Client: Which surface does my nanobody cover on its target, a bacterial VOC domain-containing protein?

Target: MTPAALLVHVPDVEAGLDWYQKAFPMAELVYLPDYDFTLLRLGDFVIELVQADAKVSNGKSGTVLYWLTDNLQTRIEELCALGAKLYRGPLDIEDGMIMLQLEDPFGNLIGLRGRKK

Starting nanobody: QVQLQESGGGLVQAGGSLRLSCAASGRTSDLKRMGWFRKAPGKEREFVAAIRLRGGTIYYADSVKGRFAFSRDNAKNTVYLQMNSLKPEDTAVYYCVAASESSSRMAGEEYYNYWGQGTQVTVSS

This is the structural model for those sequences.
Amino acid sequence: MTPAALLVHVPDVEAGLDWYQKAFPMAELVYLPDYDFTLLRLGDFVIELVQADAKVSNGKSGTVLYWLTDNLQTRIEELCALGAKLYRGPLDIEDGMIMLQLEDPFGNLIGLRGRKK
Amino acid sequence: QVQLQESGGGLVQAGGSLRLSCAASGRTSDLKRMGWFRKAPGKEREFVAAIRLRGGTIYYADSVKGRFAFSRDNAKNTVYLQMNSLKPEDTAVYYCVAASESSSRMAGEEYYNYWGQGTQVTVSS
Repeated sequence: MTPAALLVHVPDVEAGLDWYQKAFPMAELVYLPDYDFTLLRLGDFVIELVQADAKVSNGKSGTVLYWLTDNLQTRIEELCALGAKLYRGPLDIEDGMIMLQLEDPFGNLIGLRGRKK
Repeated sequence: QVQLQESGGGLVQAGGSLRLSCAASGRTSDLKRMGWFRKAPGKEREFVAAIRLRGGTIYYADSVKGRFAFSRDNAKNTVYLQMNSLKPEDTAVYYCVAASESSSRMAGEEYYNYWGQGTQVTVSS
């Protein structure tokens, strides 16, 4: 099995697409006409911004996706400049790595991990 | 409320060009998307193109991609559809549309709550 997609539930899809494209500029914004759907593509992996509703909502419980980066401090600063806030951590982990969670402007969590330097 | 006013329709020979305009007035600050649909005789309404006003990303139906160019003048709350390499199959009433509600989808008429009166485009062979 191979990871294929992350669904991010947001109260405003227009704002979600705009924010996530800025937060993850390595991702390509792609419209799929046959399915009438817009997503952010990272090679074979996709991020889908989906309208939150009474059945599925945005929030901090359950699963958090972690992003590995060589530029951890820079990425933290960039995301916070876009309006993300530190939610949990930093926590030291093996091999000189740290990890932490940021809260996006919609109330979802983004995990980051990387070396301190 | 939002009012949409189309202009620029007309008669043109195949291979020709037309430029449609749509001016939005009223409570335009709440708009999230603007776009174009068309209705040809004997066919259902068809999505042509739209823009997400936040971010400025433009989306086209496959049938017009590469021939039609969507653009926007933010200062005038106006969108344009430059239609090049027109074919008889492009003959339709073209409707300016707008939406005040968010959606991950663009191509269904149900995703737009404001509609212009339409402007006729006729492409002769």

Consultant: It covers an acidic helix, the loop before it and the neighboring strands. All structures and binding effects here are inferred by computation, not observed. Numbering is sequential along each chain, without an antibody scheme, and swaps are always in the nanobody.

Client: What about tyrosine in place of Arg33, leucine in place of Arg52 and asparagine in place of Arg54? The first two arginines form salt bridges with target Glu14, the third with target Asp18.

Consultant: The variant scores far below the start, with no reliable pose. Removing three positive charges facing an acidic helix probably explains it.

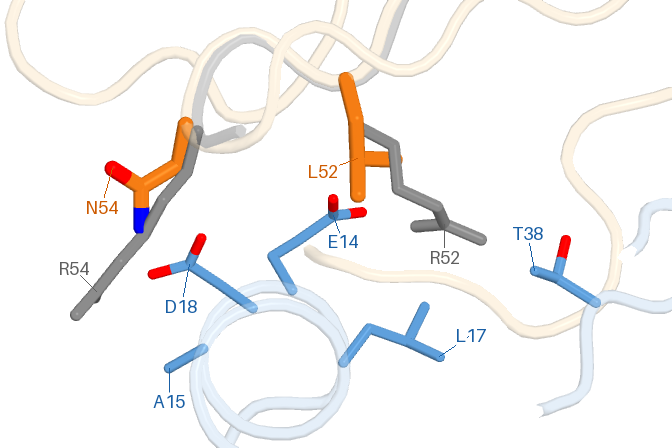
Asn54 and Leu52 overlaid on the earlier pose near target Glu14 and Asp18, with old side chains gray, new ones orange and target residues blue. The close-ups each come from a single predicted structure, whose polar contacts are dashed; a bond that most other predictions lack is treated as absent in the text.

Client: And asparagine in place of Ser104, which rests against target Phe37 from CDR3?

Consultant: That comes out ahead in the prediction and becomes the working design. Asn104 touches target Val13, Phe37 and Thr38 and hydrogen-bonds to the backbone of Thr38 and Leu49. Binder Ser102 also gains a bond to target Val13's backbone. The longer amide seems to reach groups that serine cannot.

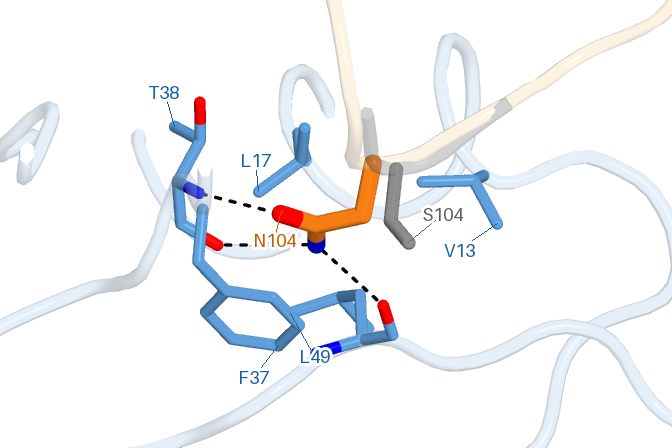
Asparagine in place of Ser104, near target Val13, Phe37, Thr38 and Leu49.

Client: How about lysine in place of Met106, whose backbone hydrogen-bonds to target Asp36?

Consultant: It is computed to be strongly unfavorable, and its placement is uncertain. A nearby acid apparently isn't enough to make lysine fit.

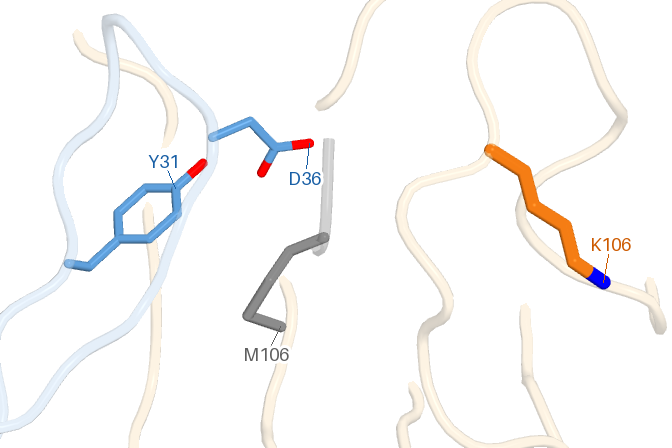
Lys106 overlaid on the earlier pose near target Tyr31 and Asp36.

Client: Take asparagine in place of Tyr59, aspartate in place of Ser102 and phenylalanine in place of Tyr111. Tyr59 touches target Tyr31, Ser102 lies against target Asp12 and bonds to Val13 and Gln51, and Tyr111 grazes target Asp36.

Consultant: Together they score far below the working design, without a dependable pose. Aspartate may repel target Asp12, though no swap is isolated.

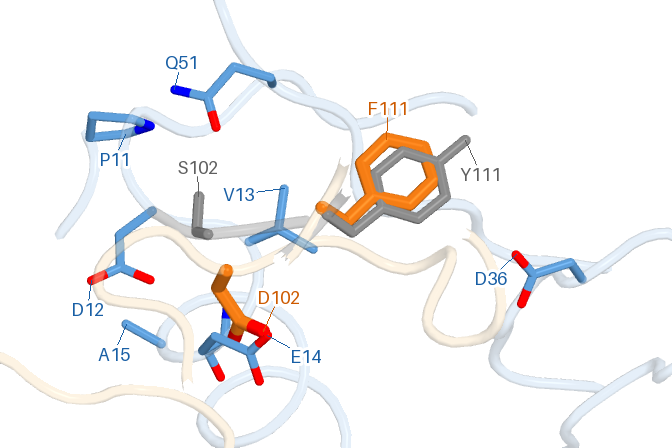
Asp102 and Phe111 overlaid on the earlier pose near target Asp12, Asp36 and Gln51.

Client: What of tyrosine in place of Asn104, leucine in place of Arg105 and lysine in place of Ala107? Asn104 and Arg105 bond to the target's backbone, the latter at Tyr35 and Asp36, while Ala107's backbone bonds to target Asp36.

Consultant: This comes out far behind in the prediction and cannot be placed reliably. Losing the amide and guanidinium groups could undo several CDR3 hydrogen bonds at once.

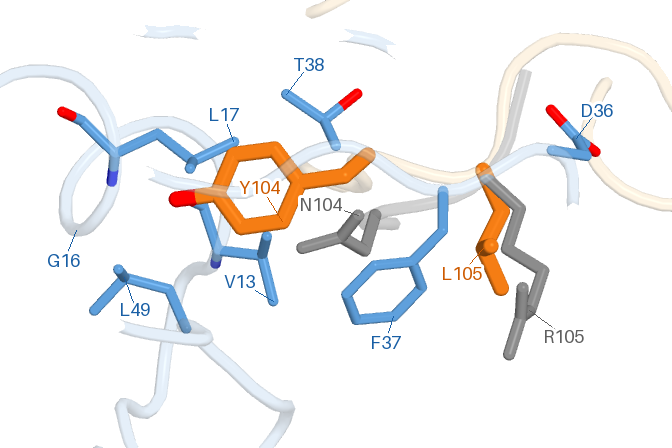
Tyr104 and Leu105 overlaid on the earlier pose near target Asp36, Phe37 and Thr38.

Client: And histidine in place of Met106, with its backbone bond to target Asp36?

Consultant: The swap is computed to be favorable and joins Asn104 in the working design. His106 keeps that bond and adds packing and a hydrogen bond with target Tyr31. Binder Tyr59 gains a bond to target Thr38, while Asn104 loses Thr38 and Arg105 its bond to target Tyr35. A compact polar ring plausibly suits the target's tyrosine better than flexible methionine or lysine.

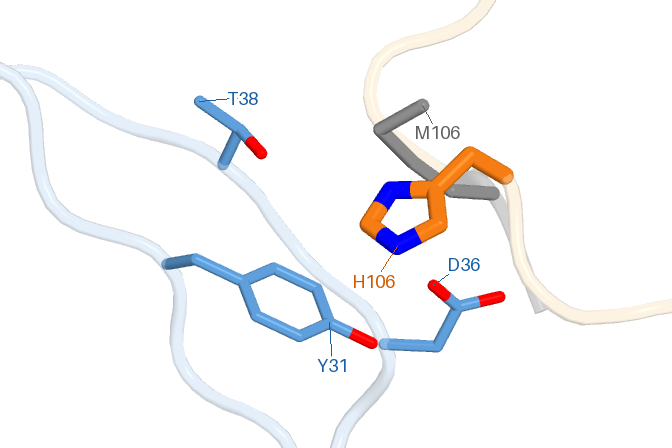
Histidine in place of Met106, near target Tyr31 and Asp36.

Client: What about valine in place of Met34, a CDR1 residue with no lasting target contact?

Consultant: It scores about level and isn't kept. Valine makes no steady contact either. His106 loses its hydrogen bond to target Tyr31, suggesting that bond matters little.

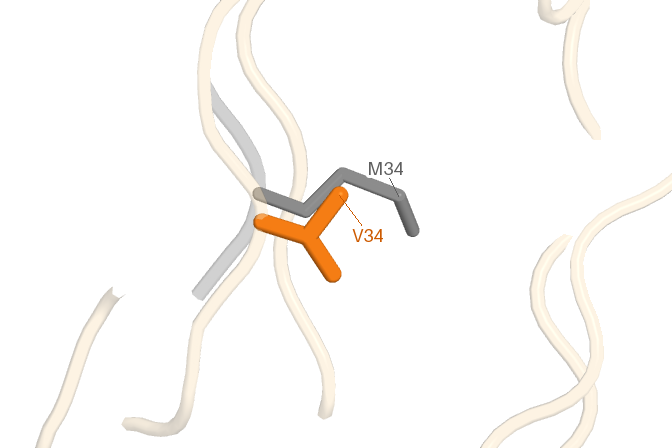
Valine in place of Met34, with no target residue close enough to draw.

Client: And serine in place of Arg52? That CDR2 arginine touches target Leu17 and pairs with Glu14.

Consultant: The variant scores far below the working design. Serine hydrogen-bonds to target Glu14, but the salt bridge and packing vanish, and contacts shift elsewhere. A short neutral donor seems a poor substitute for arginine's charge and reach.

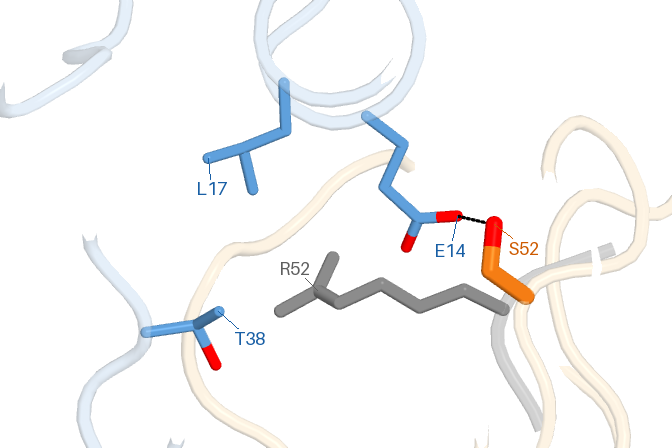
Serine in place of Arg52, near target Glu14 and Leu17.

Client: How does lysine in place of Ser102 fare? The serine bonds to target Gln51 and Val13's backbone.

Consultant: Far behind in the prediction, with no trustworthy pose. Lysine's charge complements target Asp12, so excess length is the likelier problem.

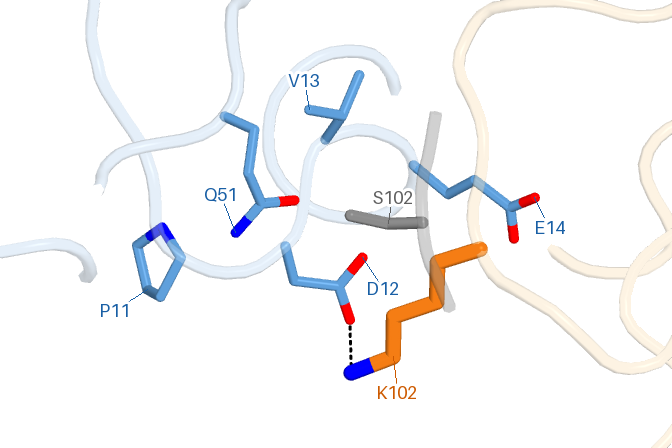
Lysine in place of Ser102, near target Asp12, Val13 and Gln51.

Client: Consider asparagine in place of Arg33, threonine in place of Tyr59 and arginine in place of Ser103. Arg33 pairs with target Glu14, Tyr59 meets target Tyr31 and Thr38, and Ser103 brushes target Val13 and Glu14.

Consultant: That set is computed to be very unfavorable, leaving the pose unresolved. A lost salt bridge, a lost ring and added bulk could each contribute.

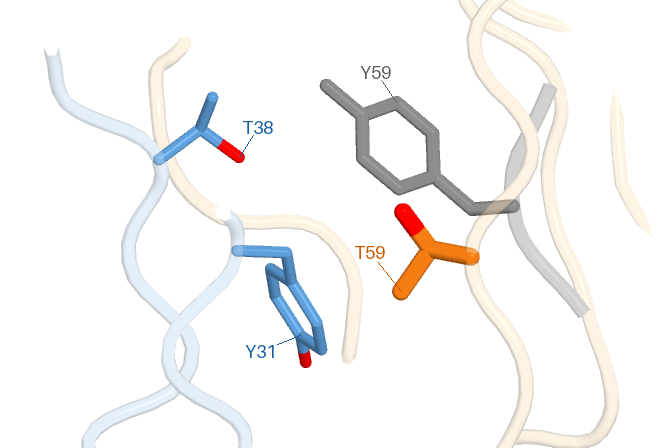
Threonine in place of Tyr59, near target Tyr31 and Thr38.

Client: What about tyrosine in place of Arg33, proline in place of Gly55 and glycine in place of Ser102? Gly55 skims target Asp18, while Arg33 holds target Glu14, and Ser102 target Val13 and Gln51.

Consultant: They come out far behind in the prediction, with no clear placement. Two polar anchors go, and proline may distort CDR2, but these effects cannot be separated.

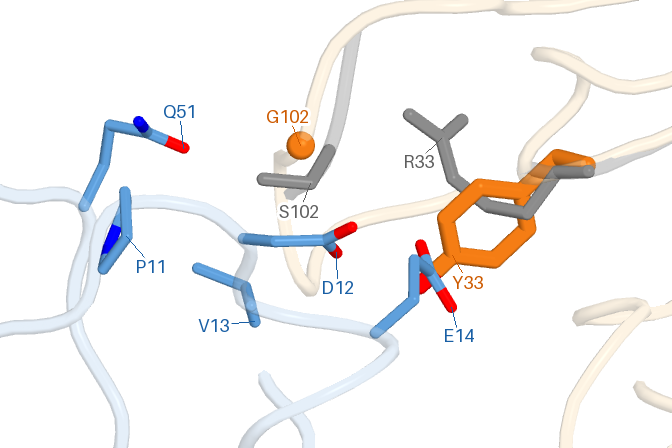
Gly102 and Tyr33 overlaid on the earlier pose near target Val13, Glu14 and Gln51.

Client: And serine in place of Tyr59, which leans on target Tyr31 and bonds to Thr38?

Consultant: It scores far below the working design. Serine still touches target Tyr31 but loses the Thr38 bond, and binder Ser102 and His106 lose their bonds to target Gln51 and Tyr31. Binder Asp62 also nears the like-charged target Asp34. The large ring may brace the wider interface.

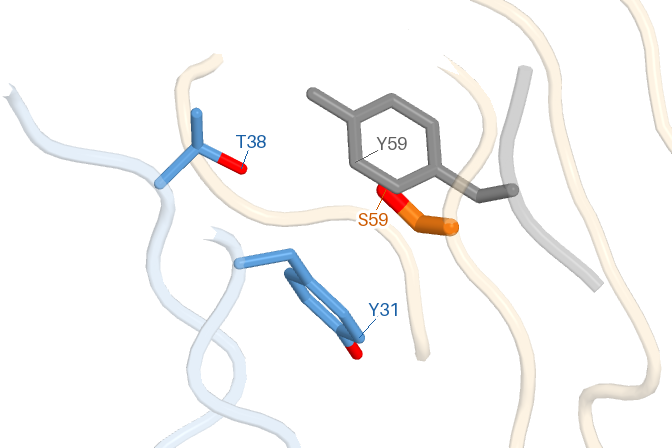
Serine in place of Tyr59, near target Tyr31 and Thr38.

Client: What of asparagine in place of Arg52, the partner of target Glu14 and Leu17?

Consultant: Computed to be strongly unfavorable, with no convincing pose. As with serine, polarity apparently cannot replace a long, charged side chain.

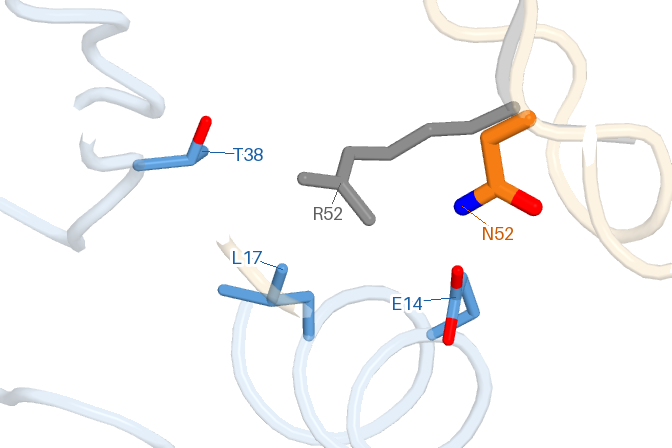
Asparagine in place of Arg52, near target Glu14 and Leu17.

Client: Take glycine in place of Arg52, tyrosine in place of Arg54 and lysine in place of Arg105. Arg52 pairs with target Glu14, Arg54 lies along target Glu14, Ala15 and Asp18, and Arg105 touches target Asp36 and Phe37.

Consultant: This variant comes out far behind in the prediction, its pose uncertain. Losing Arg52 may suffice, so it says little about the other swaps.

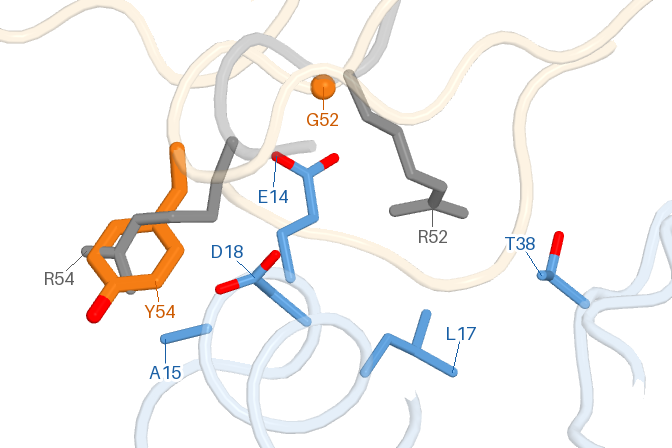
Tyr54 and Gly52 near target Glu14, Leu17 and Asp18.

Client: How about valine in place of Met34, leucine in place of Gly55 and leucine in place of Tyr111? Met34 has no steady partner, Gly55 skims target Asp18, and Tyr111 grazes target Asp36.

Consultant: It scores above the working design, and all three swaps carry forward. Leu55 settles against target Leu17 and Asp18, while Val34 and Leu111 add no contacts. Binder Arg105 gains a salt bridge with target Asp36 but leaves Phe37, and binder Ala107 loses its packing against that aspartate. Leucine's nonpolar contact with the helix is a plausible cause, though no variant isolates it.

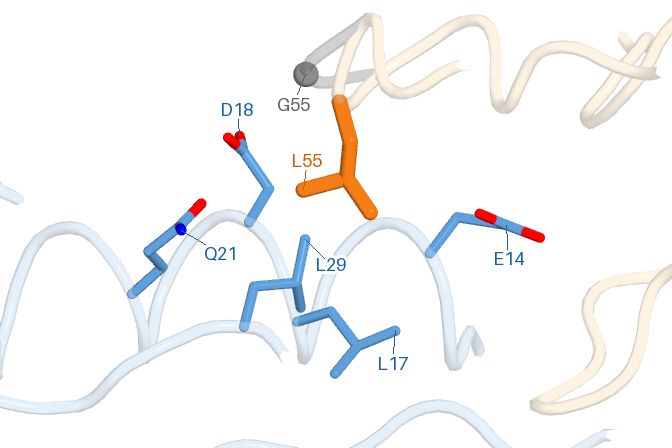
Leucine in place of Gly55, near target Leu17 and Asp18.

Client: Consider tyrosine in place of Arg52, isoleucine in place of Asn104 and histidine in place of Arg105. The arginines pair with target Glu14 and Asp36, and Asn104 bonds to the backbone of target Thr38 and Leu49.

Consultant: The combination is computed to be very unfavorable, with no reliable pose. Both salt bridges are probably lost, and isoleucine's side chain cannot form hydrogen bonds.

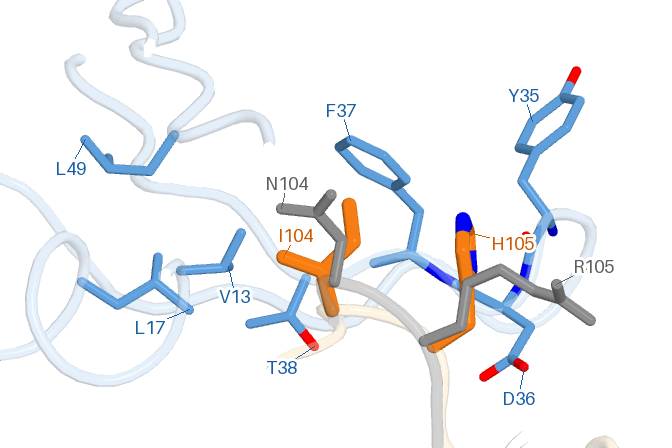
Ile104 and His105 overlaid on the earlier pose near target Asp36, Thr38 and Leu49.

Client: And isoleucine in place of Thr57, which touches target Leu29?

Consultant: It comes out about even in the prediction, so threonine stays. Isoleucine makes the same contact, and its greater hydrophobicity seems to add nothing.

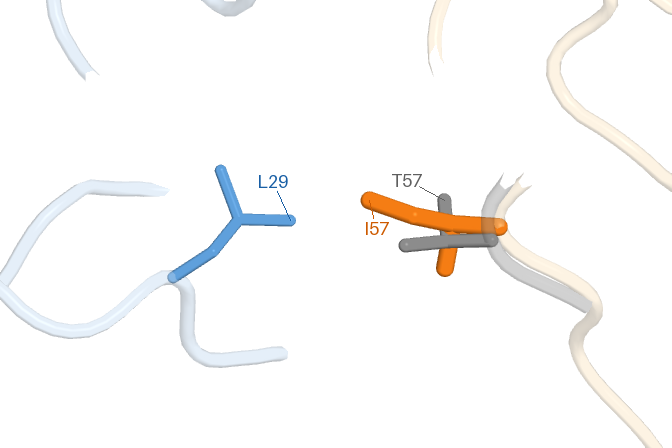
Isoleucine in place of Thr57, near target Leu29.

Client: What about tyrosine in place of Ser103, which brushes target Val13 and Glu14?

Consultant: That scores far below the working design, without a dependable pose. Serine's faint contacts don't explain this; perhaps there is no room for a ring.

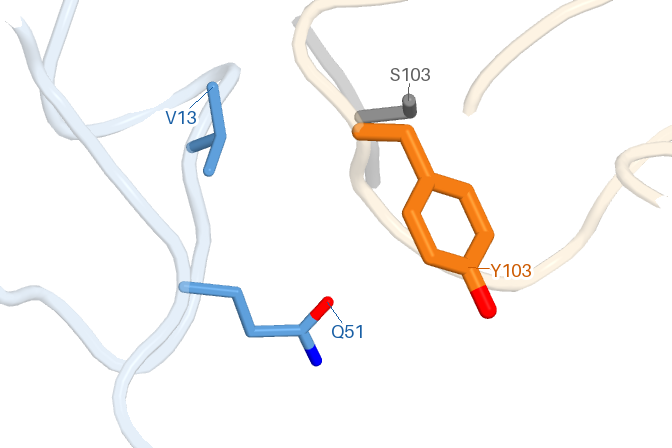
Tyrosine in place of Ser103, near target Val13 and Gln51.

Client: Which design leads overall?

Consultant: The one carrying Val34, Leu55, Asn104, His106 and Leu111. It scores far above the start, with moderate confidence in its predicted interface.

Sequence: QVQLQESGGGLVQAGGSLRLSCAASGRTSDLKRVGWFRKAPGKEREFVAAIRLRLGTIYYADSVKGRFAFSRDNAKNTVYLQMNSLKPEDTAVYYCVAASESSNRHAGEELYNYWGQGTQVTVSS

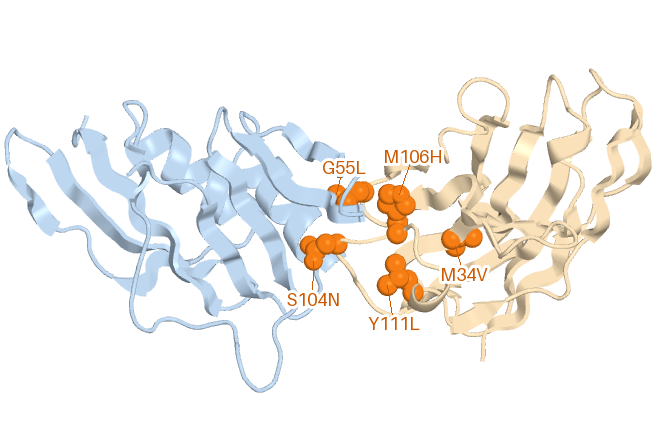
The final complex, with the target pale blue, the binder pale orange and changed side chains as orange spheres.

Client: So what does this target want from a binder?

Consultant: The predictions favor positive side chains facing its acids: binder Lys32 at target Asp12, Arg33 and Arg52 at target Glu14, and Arg105 at target Asp36. Only Arg52's role is backed by single swaps. In CDR3 they favor small serines at 102 and 103, an amide at 104 reaching the target's backbone, and histidine at 106, which joins binder Tyr59 against target Tyr31. Leucine at binder position 55 may help by covering target Leu17. In the binder, they disfavor neutral replacements for Arg52, shrinking Tyr59, bulk at 102 or 103, and lysine at 106.